Researcher: The target is a bacterial cyclophilin-like domain-containing protein: MSRLLALAAVVAADVTLVDAAEPQAKAQDVRIKLTFNGKKVVVKMRDNASSRDLVAQLPMSLKLSDYAGIEKIAYLPKKLSTKGAAAGFDPAVGDVTYYAPWGNLAIFYKDYGFAKGLVPLGRIESGLEALAALRADVTVRVERVSD

The starting minibinder is: NEELRKKVERARDTGLWILEQEGLEEKSESFVKKFSEAIEQLFEENAGDEDKIDDSKLQDVLVEVLSQ

This is the structural model for those sequences.
């Protein structure tokens, strides 16, 4: 009988100890931040091939612009792997996604419907209002959040 | 209208990407033609009122055309 004892922060599967709690949290607790104009947006990342590819390329600076009044987009310097991704995703307000056909991040600040070609990357935990308030293109710095 | 045109282009490119992922690139020309025709019909049905053409309607058209 195996028992997984996880905990908070960063924990793995166990065979035994579990833990102390911490190895697997690394995969589930990755956060990134976007900074611009003295503001900060914090995103809790999902754990999938696309999100790991993005995080492995950080830090980076991206040009963020508005698309259609419902999302902010930024083109990535390298395409992300979409291995294992479903064909589409239904984003909610605050979702950070990757639009595979064009190779850009798509960050939603208003409702949208199910869309093929979108891969979820993470969800904004804070700062959505500052992002949604942007009226012009802005350079954002994207970095992992240190523990 | 520029904003709507961009949304239509994105939906078209999503469809082309799906065909590529499924190994069906030989259907791309037919898809573009059918998608364009369906978009024209959608515009006519709404009497050119672009406010009534939202992303949900574009996704419905995309799914319908891909299923053909």
């Amino acid at each position: 009988m195996s028992r997984l004892l996880a905990l908070a922060a960063v924990v793995a599967a166990d065979v035994t100890l579990v833990d102390a709690a911490e190895p697997q949290a690394k995969a589930q607790d990755v956060r990134i931040k976007l900074t611009f104009n003295g503001k900060k947006v914090v995103v809790k990342m999902r754990d999938n091939a696309s999100s790991r590819d993005l995080v492995a390329q950080l830090p980076m600076s991206l040009k963020l612009s508005d698309y259609a009044g419902i999302e902010k987009i930024a083109y990535l310097p390298k395409k992300l792997s979409t291995k294992g991704a479903a064909a589409g995703f239904d984003p909610a307000v605050g979702d950070v996604t990757y639009y595979a056909p064009w190779g850009n991040l798509a960050i939603f600040y208003k409702d949208y419907g199910f869309a093929k070609g979108l891969v979820p990357l993470g969800r904004i935990e804070s700062g959505l209002e500052a992002l949604a308030a942007l009226r012009a293109d802005v350079t954002v710095r994207v970095e992992r959040v240190s523990d | 209208n520029e904003e709507l045109r961009k949304k239509v282009e994105r939906a078209r490119d999503t469809g082309l990407w799906i065909l590529e992922q499924e190994g069906l690139e030989e259907k791309s020309e037919s898809f573009v033609k059918k998608f364009s025709e369906a978009i024209e019909q959608l515009f006519e049905e709404n009497a050119g009122d672009e406010d009534k053409i939202d992303d949900s309607k574009l996704q419905d058209v995309l799914v319908e055309v891909l299923s053909q």

Modeller: All structures and outcomes here are computed predictions, untested by experiment.

Researcher: What does T14->F do in the binder's first helix?

Modeller: The starting binder has no reliable placement on the target, so T14's contacts are unknown. The substitution is expected to reduce affinity. Placement stays uncertain, leaving no structural explanation.

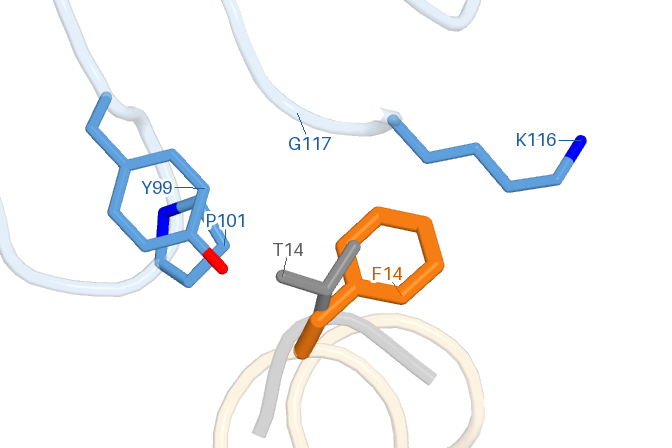
T14->F, with the old side chain gray, the new one orange, and target Y99, P101, K116 and G117 blue. Dashes in these pictures mark polar contacts in a single prediction; the text follows the consensus of the predictions, so the two can differ.

Researcher: And K6->N with E22->L, in the same helix?

Modeller: Neither original residue has assignable contacts. This design is expected to be a weaker binder, and it also lacks a dependable pose.

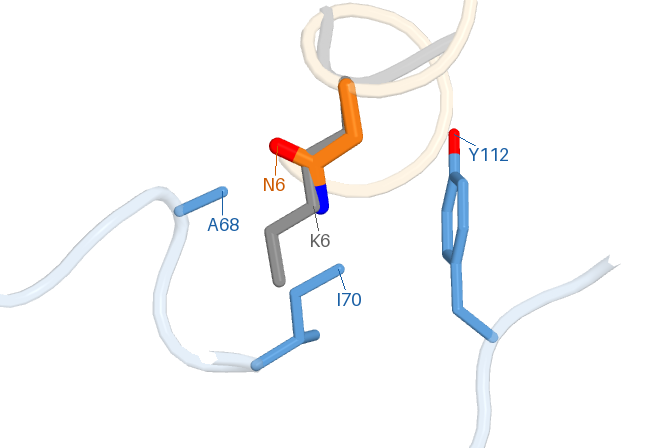
K6->N near target A68, I70 and Y112, with the old binder overlaid on the new pose.

Researcher: What about K6->R, K7->A and R10->N together?

Modeller: These first-helix residues have no known partners in the starting design. The combination is expected to reduce affinity. It removes positive charge, but without a trustworthy pose the cause is unclear.

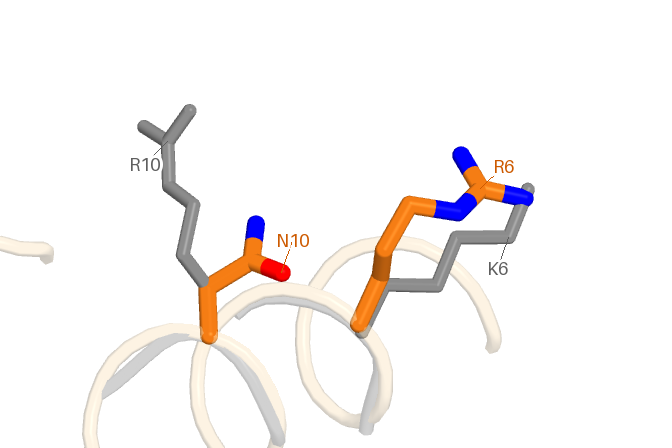
R10->N and K6->R, with the old binder overlaid on the new pose and no target residue nearby.

Researcher: Suppose T14->I comes with S36->N in the second helix?

Modeller: The old contacts are again undefined. A weaker binder is expected, with its placement still unresolved.

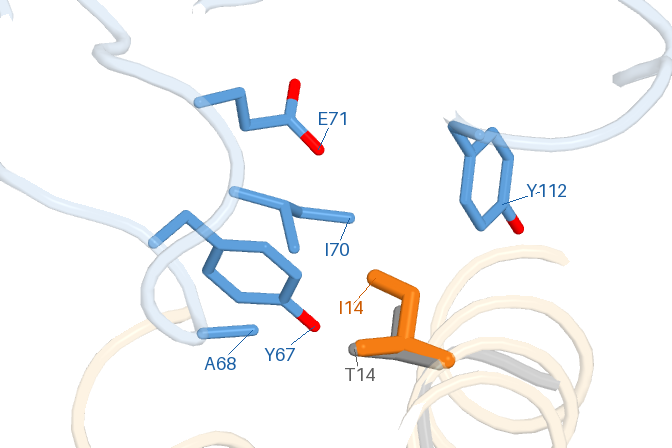
T14->I near target Y67, E71 and Y112, with the old binder overlaid on the new pose.

Researcher: How does R10->Q fare with Q59->V in the third helix?

Modeller: Neither old side chain can be placed against the target. The pair is expected to reduce affinity, and no reliable contacts explain why. The starting design remains the parent sequence.

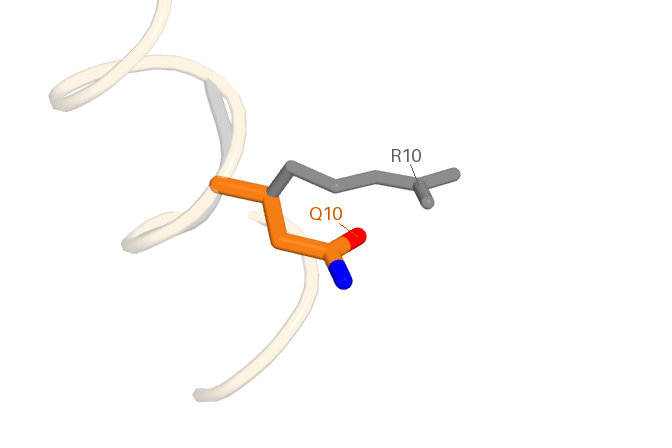
R10->Q, with the old binder overlaid on the new pose and no target residue nearby.

Researcher: What about A11->T in the first helix?

Modeller: A11 has no assignable partner either. The substitution is expected to enhance affinity and enters the parent sequence. The binder now has a credible pose, yet T11 makes no persistent target contact, so the effect may be indirect.

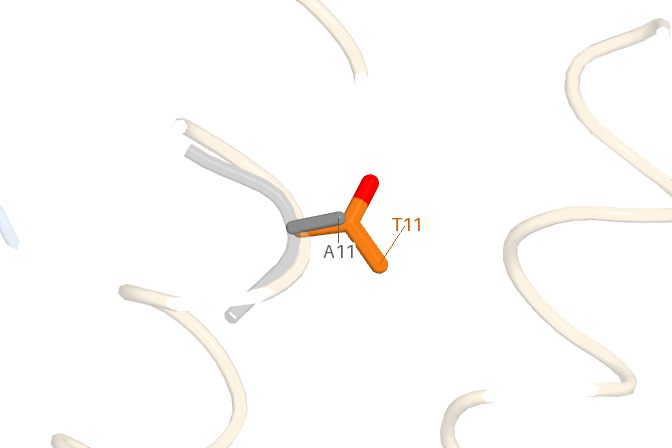
A11->T, with no target residue close enough to show.

Researcher: From there, what do E3->M and R10->A do?

Modeller: Binder E3 rests against target A68. Binder R10 lies against target Y67, Y99 and W102, forms a salt bridge with E71, and has a backbone hydrogen bond with Y99 and a hydrogen bond to Y112. The design is expected to be a much weaker binder. Its pose becomes uncertain, plausibly because alanine loses arginine's charge and reach, though E3->M may contribute.

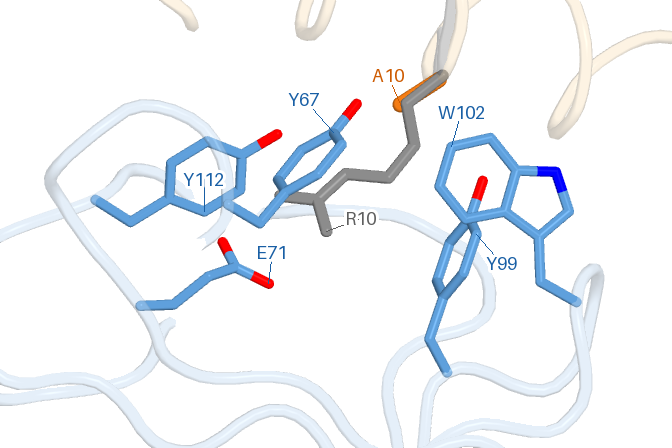
R10->A overlaid on the earlier pose, with target Y67, E71, Y99, W102 and Y112.

Researcher: And Q59->N with V63->D in the third helix?

Modeller: Binder Q59 only grazes target F114, A115 and K116, and binder V63 brushes that same lysine. The pair is expected to enhance affinity greatly, and both are kept. N59 hydrogen-bonds to the backbone of target F114, while D63 forms a salt bridge with target K116. Replacing glancing contacts with specific polar ones probably helps, though their shares cannot be separated.

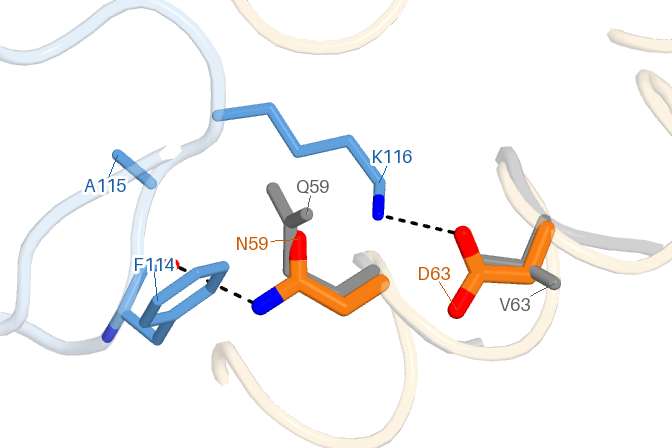
Q59->N and V63->D beside target F114, A115 and K116.

Researcher: What happens with K7->M and D55->P?

Modeller: Binder K7 leans on target Y112, and binder D55, in the third helix, meets target Y112 and G113. This design is expected to be a stronger binder and becomes the parent sequence. M7 touches target I70 and Y112, and P55 also sits against Y112. Nonpolar side chains may suit that aromatic ring better than charged ones.

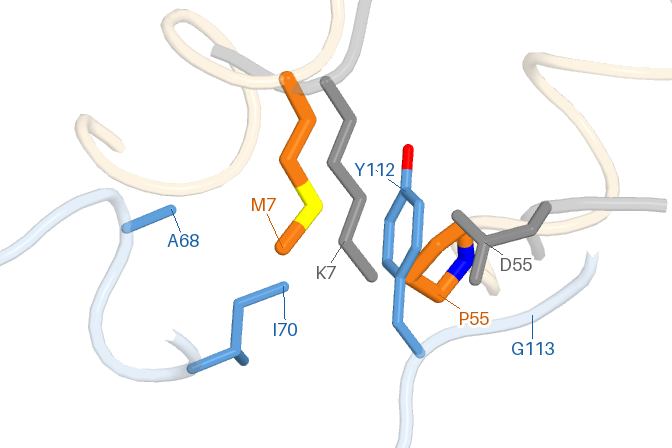
K7->M and D55->P with target A68, I70, Y112 and G113.

Researcher: How about E3->A, R5->E and D60->E?

Modeller: Binder E3 touches target A68, while R5 and D60 have no lasting target partners. Together the substitutions are expected to enhance affinity, and all carry forward. A3 still meets target A68, and E5 and E60 stay off the interface, so the contacts don't explain the gain.

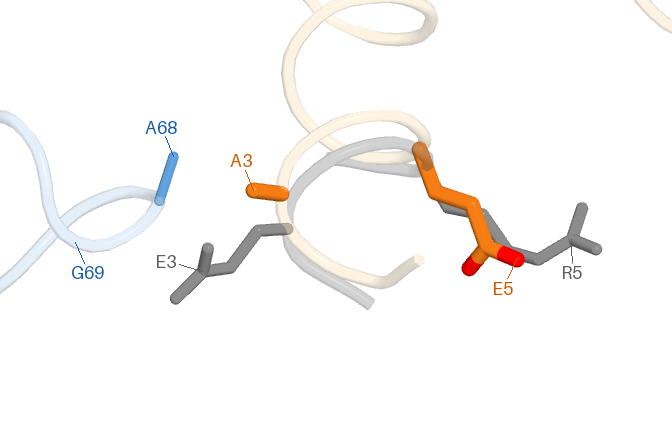
E3->A and R5->E, shown with target A68 and G69.

Researcher: What does S67->A do near the binder's C-terminus?

Modeller: S67 makes no sustained target contact. Affinity is expected to stay about the same, and the parent sequence keeps serine. Alanine doesn't engage the target either, which probably accounts for the indifference.

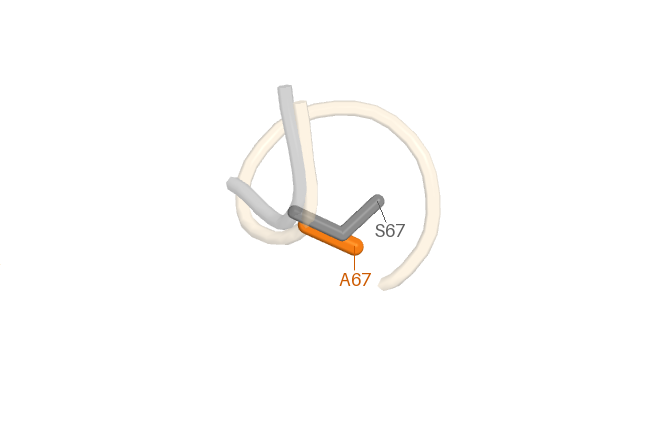
S67->A, with no target residue close enough to show.

Researcher: And P55->R with D63->Y?

Modeller: In the parent sequence, P55 lies against target Y112 and G113, and D63 pairs with target K116. A much weaker binder is expected. R55 touches and hydrogen-bonds to target Y112, while Y63 rests on target K116 without a salt bridge. Losing the charge pair may outweigh the new bond, although losing proline could matter too.

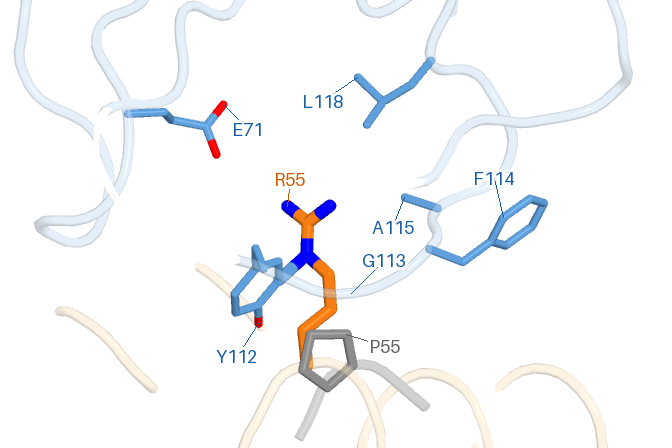
P55->R among target E71, Y112, G113 and F114.

Researcher: What about M7->I, R10->M and L62->G?

Modeller: Binder M7 contacts target Y112, R10 engages the target's aromatic cluster and E71, and L62 skims target K116. The combination is expected to reduce affinity sharply. I7 shifts to target A68, and G62 loses contact. M10 keeps the aromatic contacts and backbone bond, and both it and binder N59 gain contact with target Y112, but the salt bridge disappears. That loss is a plausible cause, and glycine may also destabilize the third helix.

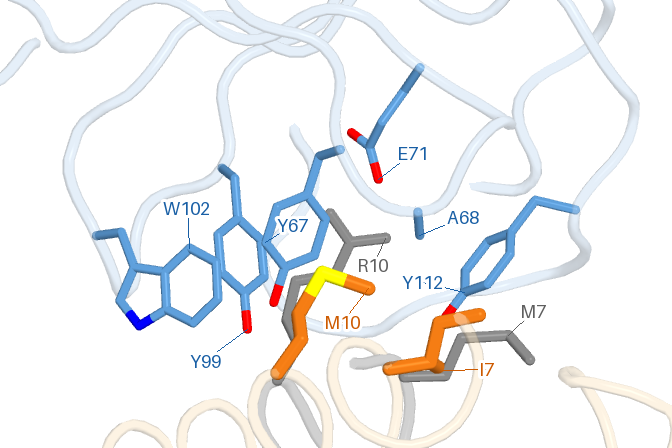
R10->M and M7->I with target Y67, A68, E71, Y99, W102 and Y112.

Researcher: How do R10->L and N59->T fare?

Modeller: Binder R10 has those same partners, and N59 bonds to the backbone of target F114. This design is expected to be a far weaker binder. It cannot be placed reliably. Leucine cannot pair with target E71, and threonine may miss the backbone bond, so either could be responsible.

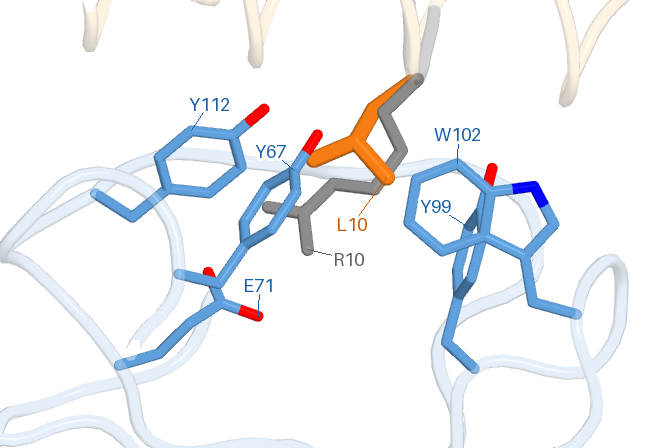
R10->L overlaid on the earlier pose, with target Y67, E71, Y99, W102 and Y112.

Researcher: What follows from D13->N, L62->F and D63->E?

Modeller: Binder D13, in the first helix, touches and hydrogen-bonds to target W102. Binder L62 grazes target K116, which pairs with D63. These substitutions are expected to reduce affinity greatly, and no dependable pose remains. Lost charge at 13, added bulk at 62 or a longer acid at 63 might each disturb the fit.

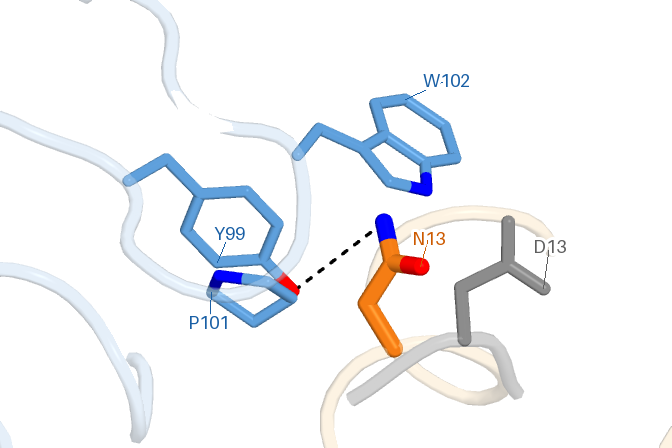
D13->N beside target Y99, P101 and W102.

Researcher: And D13->L with N59->P?

Modeller: The old residues hydrogen-bond to target W102 and the backbone of target F114, respectively. The result is expected to be a much weaker binder, again with uncertain placement. Neither new side chain can make those bonds, and proline may distort the third helix.

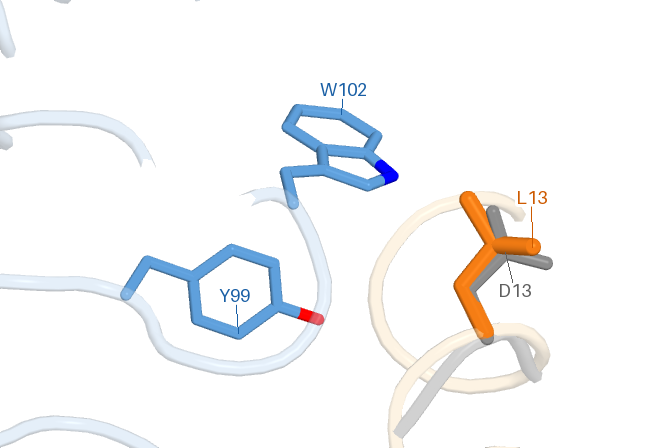
D13->L beside target Y99 and W102.

Researcher: Which design is best overall?

Modeller: The parent sequence carrying E3->A, R5->E, K7->M, A11->T, D55->P, Q59->N, D60->E and V63->D. It has a confidently modelled interface and is expected to be a much stronger binder than the start: NEALEKMVERTRDTGLWILEQEGLEEKSESFVKKFSEAIEQLFEENAGDEDKIDPSKLNEVLDEVLSQ

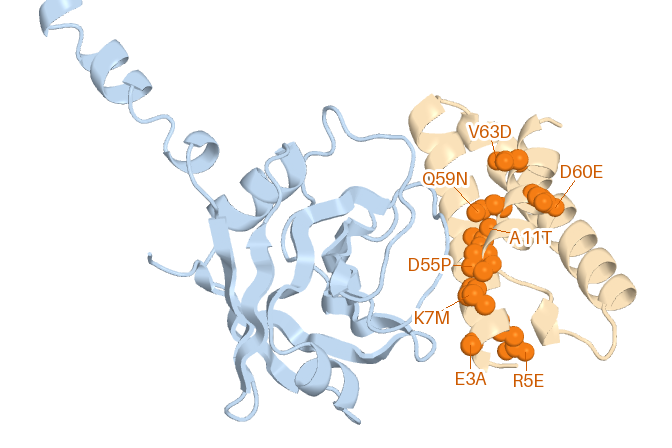
The final complex, with the target pale blue, the binder pale orange and substituted side chains as orange spheres.

Researcher: What does this target want from a binder?

Modeller: On the first helix, the predictions favor arginine at 10, combining contact with target Y67, Y99 and W102 with a charge pair to E71, and aspartate at 13 for target W102. Binder K6 meets target Y67 and A68, T14 hydrogen-bonds to target Y99, W17 covers target A100, P101 and G117, and I18 touches target K116, though the last two positions are never varied.

On the third helix, they favor asparagine at 59 for the backbone of target F114 and aspartate at 63 for target K116. Nonpolar binder residues M7 and P55 flank target Y112, and T11 appears to help indirectly.

They disfavor designs that remove the charge at binder positions 10, 13 or 63, or put proline at 59 or glycine at 62. Those warnings all come from combined substitutions, so each position's share remains an inference.